How can a small protein grip a surface that mixes oily side chains, charged groups and exposed backbone? Covering the oily parts releases water, but any polar group buried along the way needs a new partner. The surface here belongs to a putative intracellular protease/amidase from Brevundimonas, possibly a single domain of it, and the binder is a 73-residue miniprotein. All structures and binding outcomes here are computed, not measured.

The target sequence: MKAQAAKKTPYRNRFQRVPTRARIGLAMRRDMNFGPLGDVEPMIQAGGLSIAPISTGDASLHVNGVTVLPTAKAGDLESGDLKALVVPGGHSDEAGDKAVRELVDMARSKGLPVIAFGEGVVHATRAAGANPSDYVDAPAVVTDGDVVTMLADRDALSAATARIG

The starting binder: GIVRYVVERIGEGIYNVYNADADAPMIIHVVAEEMPENAAKVYALIFRGREMRTVRKEERGDVLYVDLRPVND

Modelled complex:
């Protein structure tokens, strides 16, 4: 097999034949992270998902001379172009927290799941009408309407992402 | 271990970044001001939770292949 040569193929050539992947929104935040679950890439990929960052007013998610660009907007949750919202760990000022809450409200109004990590858990739990203090030790949560499910490990995260994709 | 990334130029200072070893990789768009290999390091920092150092790189046209290793490995 010529796996090494195939892996050198540019992105568009390598993936032109794959079906359109479900896009999920990612609310960008300062010091964005996925907490103790850490390496979340394989679990998101196993669900057949692609990430679309959404600005929350901090367009300068800027690390080491690199700026992560938004590729989606709140309206993409409303239209159904995005199939879920991810709220990562990290920090926001007051305006940014408001932007995150508005994204969560939009996703929920369209019946979309919210997956939240670390500091982002408070946004998802509060929006679902749950008490955030009941989830203080959760690495992540996922919401389905008002039902909040703790994602205690990578297997749980993989199961949640597989249901979206 | 070593993780291979693709950093593909799609505009002036604008790149797609993804894990070359994944069957269906997750792709982000970035602006990289100086060294496009830093795009791969930022990808790994965010989505793998790992600070990385460059082991080797190979440029082929608009595509940069970057092999990274965790700093504390």
């Amino acid at each position: 097999m010529k796996a090494q040569a195939a892996k050198k193929t540019p992105y568009r050539n390598r993936f032109q034949r794959v079906p359109t992947r479900a896009r999920i929104g990612l609310a960008m935040r300062r010091d964005m992270n996925f907490g103790p679950l850490g390496d979340v890439e394989p679990m998101i990929q196993a669900g057949g998902l692609s990430i679309a960052p959404i600005s929350t007013g901090d367009a300068s998610l800027h690390v080491n001379g690199v700026t992560v660009l938004p590729t989606a907007k709140a309206g993409d949750l409303e239209s159904g172009d995005l199939k879920a919202l991810v709220v990562p760990g990290g920090h926001s000022d007051e305006a940014g927290d408001k932007a995150v809450r508005e994204l969560v409200d939009m996703a929920r109004s369209k019946g979309l799941p919210v997956i939240a990590f670390g500091e982002g858990v408070v946004h998802a739990t509060r929006a679902a009408g749950a008490n955030p203090s009941d989830y203080v030790d959760a690495p992540a949560v996922v919401t389905d309407g008002d039902v909040v499910t703790m994602l205690a490990d990578r297997d749980a995260l993989s199961a949640a992402t597989a249901r979206i994709g | 271990g070593i993780v291979r990334y693709v950093v593909e130029r799609i505009g002036e200072g604008i790149y797609n970044v993804y894990n070359a070893d994944a069957d269906a990789p997750m792709i982000i768009h970035v602006v990289a001001e100086e060294m496009p290999e830093n795009a791969a390091k930022v990808y790994a920092l965010i989505f793998r939770g790992r600070e990385m150092r460059t082991v080797r790189k190979e440029e082929r046209g608009d595509v940069l292949y970057v092999d990274l290793r965790p700093v504390n490995d």

Each candidate mutates the binder and is compared with the parent, the best design so far.

Is predicted binding better after E8T, V30N and F47R, or not? It's far worse, with no reliable pose. In the parent, strand residue E8 grazes target P10 and Y11, strand residue V30 rests on target V66 and V68, and helix residue F47 lies against target L26 and F34. Making those oily contacts polar is a plausible cause, though no one mutation can be blamed.

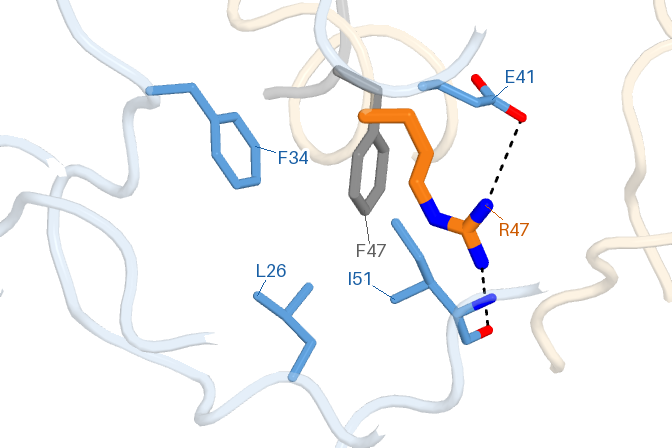
F47R near target L26, F34, E41 and I51, with the old side chain gray, the new one orange and target residues blue. Each close-up shows one of several predicted models, with close polar atoms joined by dashes; the text counts only contacts that most of the models share.

What happens to predicted binding with R4W? It's roughly unchanged, so the parent stays. The first-strand arginine has no lasting contact, while tryptophan leans on target K7. The pose shifts, and binder M26 leaves target I44, so gains and losses may cancel.

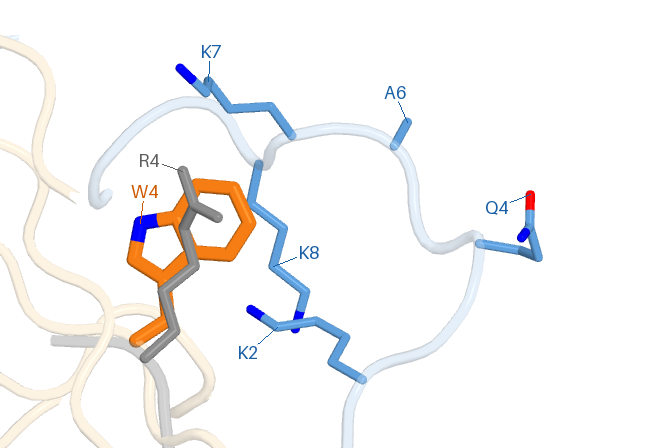
R4W beside target A6, K7 and K8.

Is Y18E a predicted improvement over the parent? No, it's a step backward. The second-strand tyrosine only brushes target R14, whereas glutamate forms salt bridges with target R14 and R17. However, the binder moves, and the A24 backbone loses its hydrogen bond to target R21. Pairing charges, which costs them water, may not repay that disturbance.

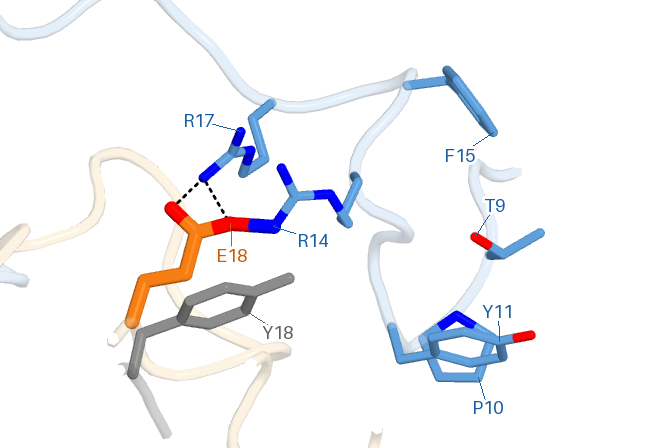
Y18E with target R14, F15 and R17.

Does F47M make for better modelled binding? No, it's much worse. Methionine gives up the ring's contacts with target L26 and F34, and the backbone hydrogen bond moves from target V40 to E41 as the pose shifts. A flexible chain, although oily, seems a poor substitute for a flat ring.

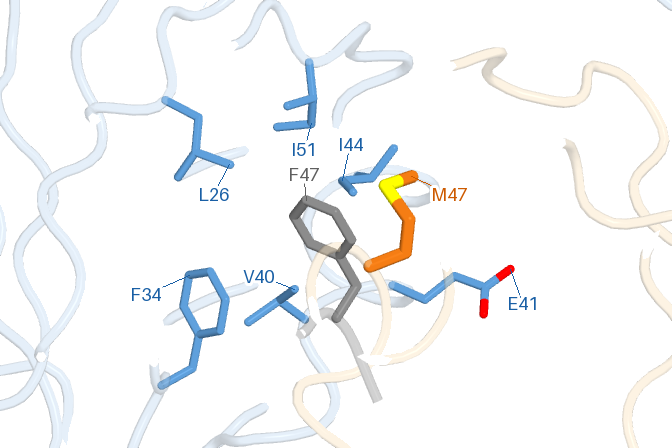
F47M among target L26, F34, V40 and E41.

What does F47Y do to expected binding? It becomes far weaker. Tyrosine keeps the backbone bond to target V40 and adds one to E41, but in the shifted pose its ring lies against target E41 and I51 instead of L26 and F34. The oily patch probably has no place for a hydroxyl.

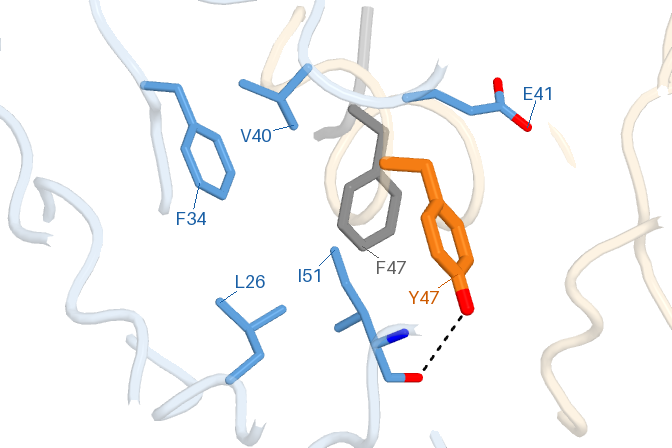
F47Y among target L26, F34, E41 and I51.

Do E8P, E33D and L45S improve on the parent? No, the prediction is on par. Proline settles against target Y11, and loop residue D33 keeps the backbone bond to target G65 while nestling closer. In the helix, serine loses leucine's faint touch on target V63. These modest changes are not kept.

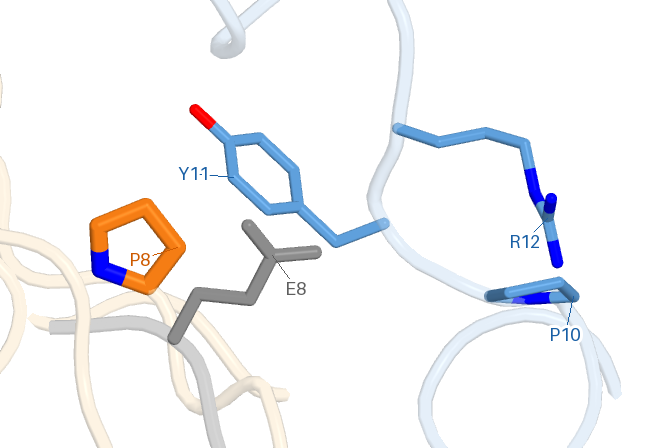
E8P beside target P10, Y11 and R12.

Is computed binding better after I27V, A32E and L45A? No, it's worse. Loop position 27 still skims target I51, strand position 32 still skims target G65 and V66, and A45 loses touch with target V63. Elsewhere, binder M26 leaves target I44 and binder N38 loses its bond to target N64. The contacts don't reveal which mutation is responsible.

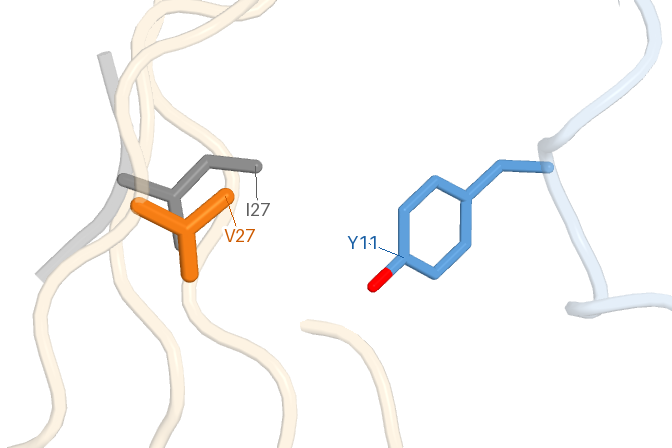
I27V with target Y11.

What happens if we go with E8G, E33R and Y43A? Predicted binding weakens. G8 remains marginal, R33 loses the backbone bond to target G65, and helix residue A43 cannot make tyrosine's hydrogen bond to target E41. The pose also shifts, taking binder F47 off target L26 and F34. Any of these losses could contribute.

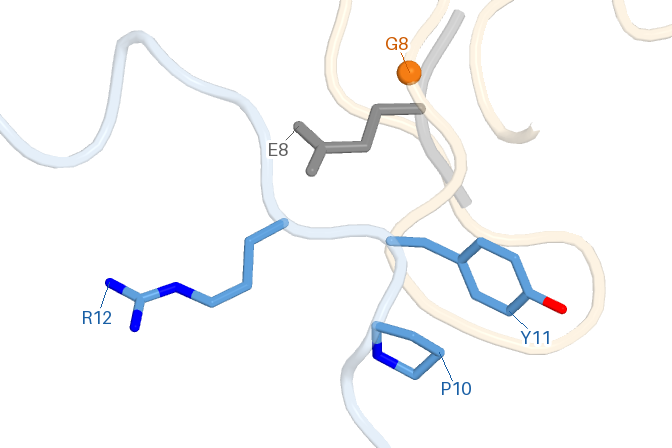
E8G beside target P10, Y11 and R12.

Is I46W an improvement? No, it's a predicted setback. This helix isoleucine touches target M32, and tryptophan extends that contact to target M28, V63 and V68. Yet binder N38 loses its bond to target N64, suggesting that the bulk disturbs how the helix sits.

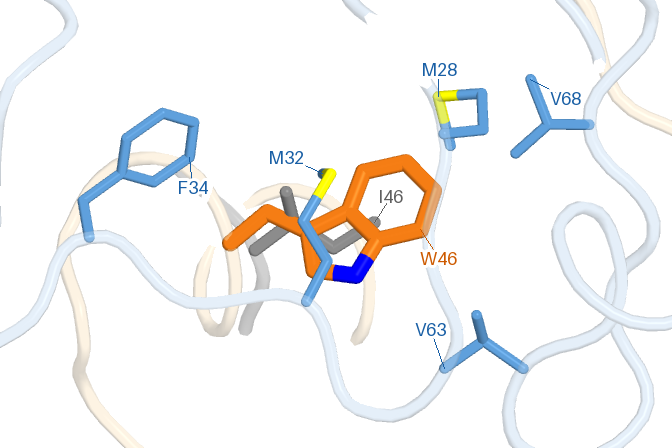
I46W among target M28, M32, V63 and V68.

Is predicted binding better after N38S? It's about the same, and the parent stands. This helix asparagine hydrogen-bonds to the backbone of target N64, while the shorter serine only grazes target N64 and V66. The bond appears dispensable, so its loss alone probably doesn't explain the earlier setbacks.

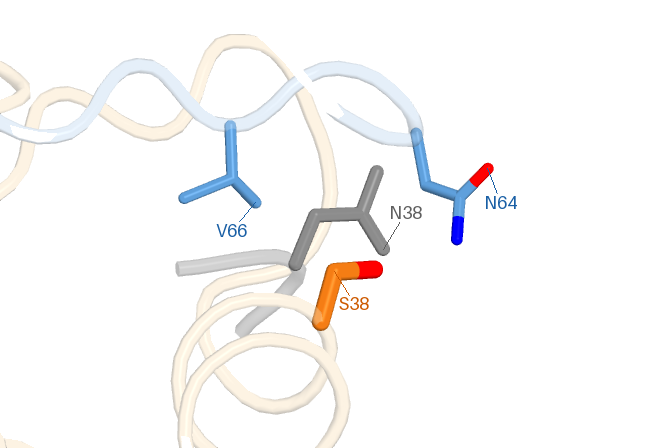
N38S beside target N64 and V66.

What becomes of modelled binding with V42K? It drops sharply. The helix valine sits against target V63 and V66. Lysine keeps V66 and bonds to the target N64 backbone, but loses V63, while binder M26, V30 and I46 lose oily contacts too. A long, charged side chain seems to disrupt this hydrophobic cluster.

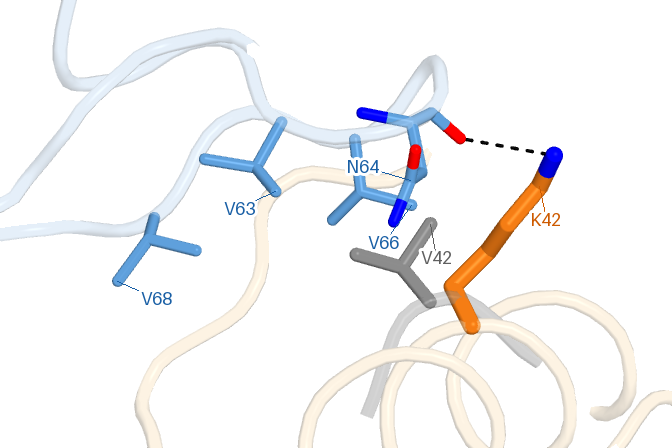
V42K among target V63, N64, V66 and V68.

Do N19Y, P25L and V63E beat the parent? No, they are predicted to be far worse. Strand position 19 moves from target E41 to Q45. Loop position 25 swaps a slight touch on target Q45 for a backbone bond to target S50, and strand position 63 leaves target P10, just reaching target R14. The whole binder shifts, and the blame can't be divided.

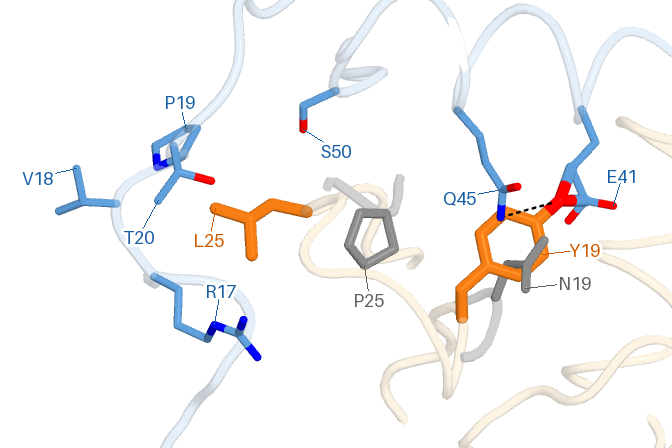
P25L and N19Y near target E41, Q45 and S50, with the old binder laid onto the new pose.

Is expected binding better after M26N? Better, yes, and this candidate becomes the parent. The loop methionine spreads across target E41, I44, Q45 and I51. Asparagine keeps I44 and I51 and adds a hydrogen bond to the I51 backbone. Binder F47 trades target L26 for I44 and I51, and binder R48 gains a backbone bond to target D39. The smaller amide may satisfy exposed backbone while making room for the ring.

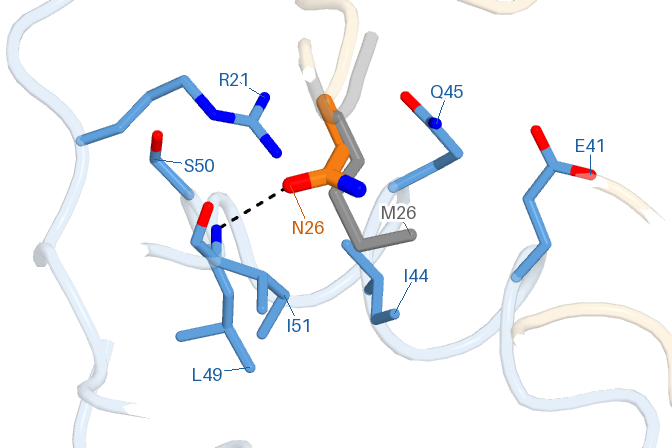
M26N among target E41, I44, Q45 and I51.

What happens with E8D, H29T and E33D? Predicted binding improves, and all three are carried forward. Position 8 has no steady contact either way, and D33 holds target G65 as glutamate did. On the third strand, T29 keeps the backbone bond to target L69 but sheds histidine's packing against target L69 and T71. Threonine favors strands and might steady this pairing, but that is untested alone. The contacts don't explain the gain: binder Y43 even loses its bond to target E41, and R48 its backbone bond to target D39.

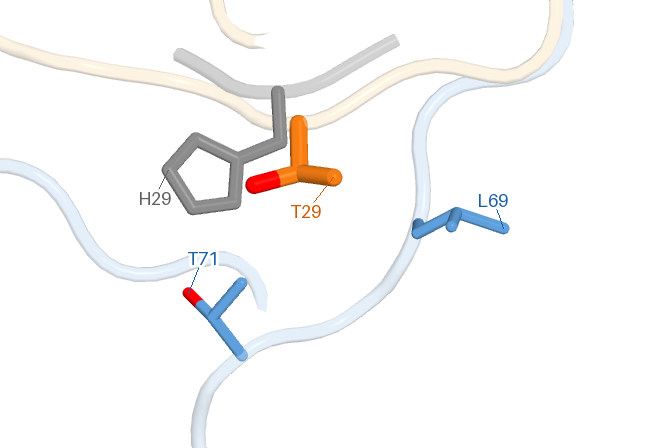
H29T beside target L69 and T71.

Are V31L, A32V and R48Q an improvement over this parent? No, they're computed to be on par and are not kept. Strand residue L31 retains valine's contacts, and V32 meets target V66 more fully than alanine does. In the helix, Q48 replaces salt bridges to target D39 and E41 with a hydrogen bond to E41. The pose shifts, and extra packing may offset the lost charge pairing.

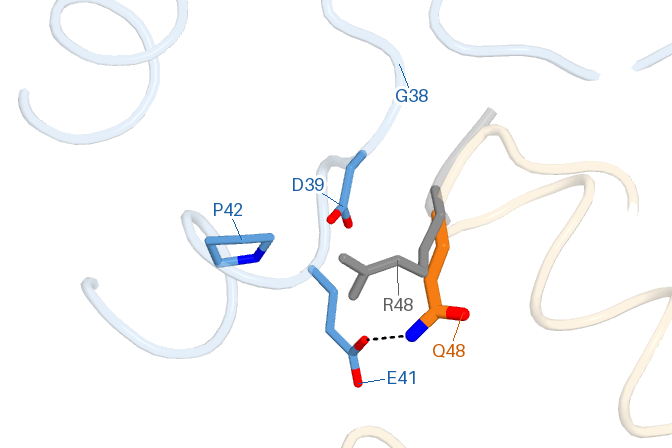
R48Q near target D39, E41 and P42.

Is predicted binding better after V31L alone? No, it's essentially unchanged. Like valine, leucine bonds through its backbone to target T67 and rests on target L69. Binder I27 picks up target F15 without evident benefit. Either oily side chain seems adequate here.

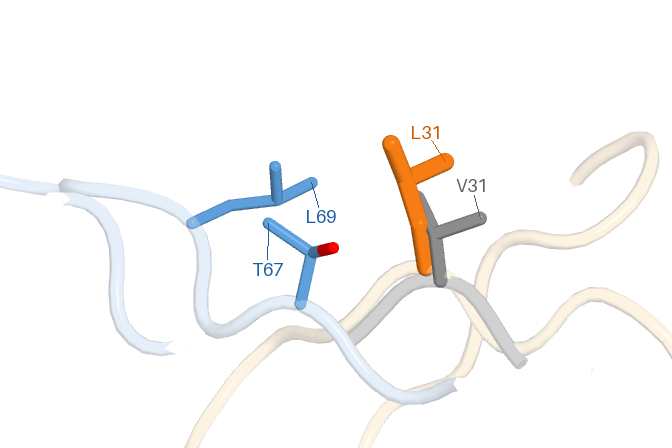
V31L beside target T67 and L69.

What do I27V, L45I and I46G do? Modelled binding gets much weaker. V27 loses its slight touch on target I51, and position 45 drifts from the edge of target V63 toward M32. G46 loses isoleucine's contact with target L61, only skimming target M32 and F34, and the pose shifts. Glycine both removes packing and loosens helices, making it a likely but unproven culprit.

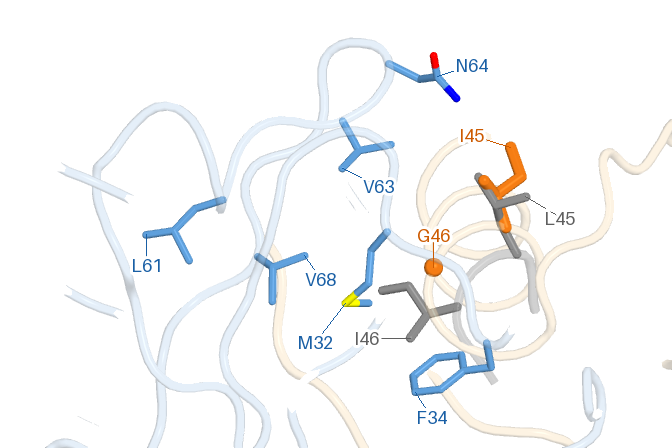
I46G and L45I near target M32, F34, L61 and V63.

Do G49V, R60D and V63M improve on the parent? No, predicted binding is worse. In the loop, valine presses on target F34 and G38, where glycine only brushes G38. Strand residues D60 and M63, at previously uninvolved positions, graze target K7 and meet target Y11 respectively. The binder shifts, with Y5 leaving target E41 and A22 leaving target Q45, but the cause remains unclear.

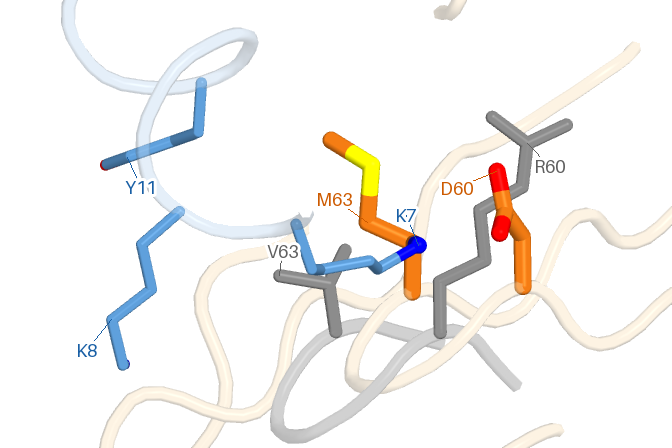
V63M and R60D near target K7, K8 and Y11.

The best design overall carries E8D, M26N, H29T and E33D. It is predicted to bind far better than the start, with a confidently modelled interface.

Its sequence: GIVRYVVDRIGEGIYNVYNADADAPNIITVVADEMPENAAKVYALIFRGREMRTVRKEERGDVLYVDLRPVND

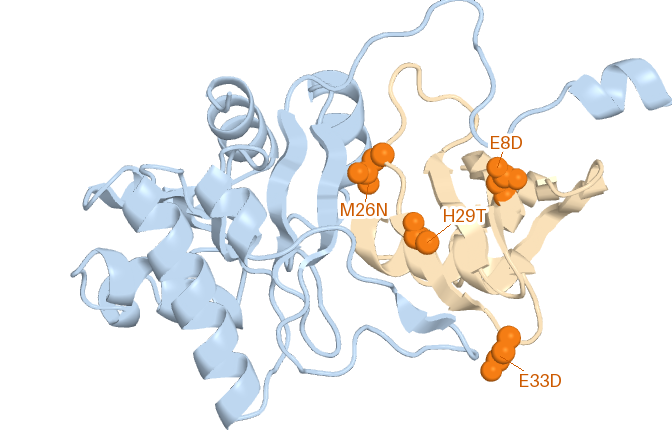
The final complex, with the target pale blue, the binder pale orange and side chains changed from the start as orange spheres.

So what does this target want? The predictions favor backbone pairing of binder positions 29, 31 and 33 with target L69, T67 and G65, with V30 covering target V66 and V68. Alongside, they favor a hydrophobic helix face: compact valine at 42, mid-sized isoleucine at 46, and phenylalanine at 47 against target F34, I44 and I51. At 26 they favor asparagine, which reaches the target I51 backbone. Binder Y5, N19 and R48 offer polar partners to target E41, and R48 also pairs with target D39, though that charge may be replaceable. Positions 4, 31 and 38 tolerate the substitutions tried.

The predictions argue against lysine at 42, tryptophan and probably glycine at 46, methionine or tyrosine at 47, and glutamate at 18. Added contacts seem to help little when they disturb those already in place.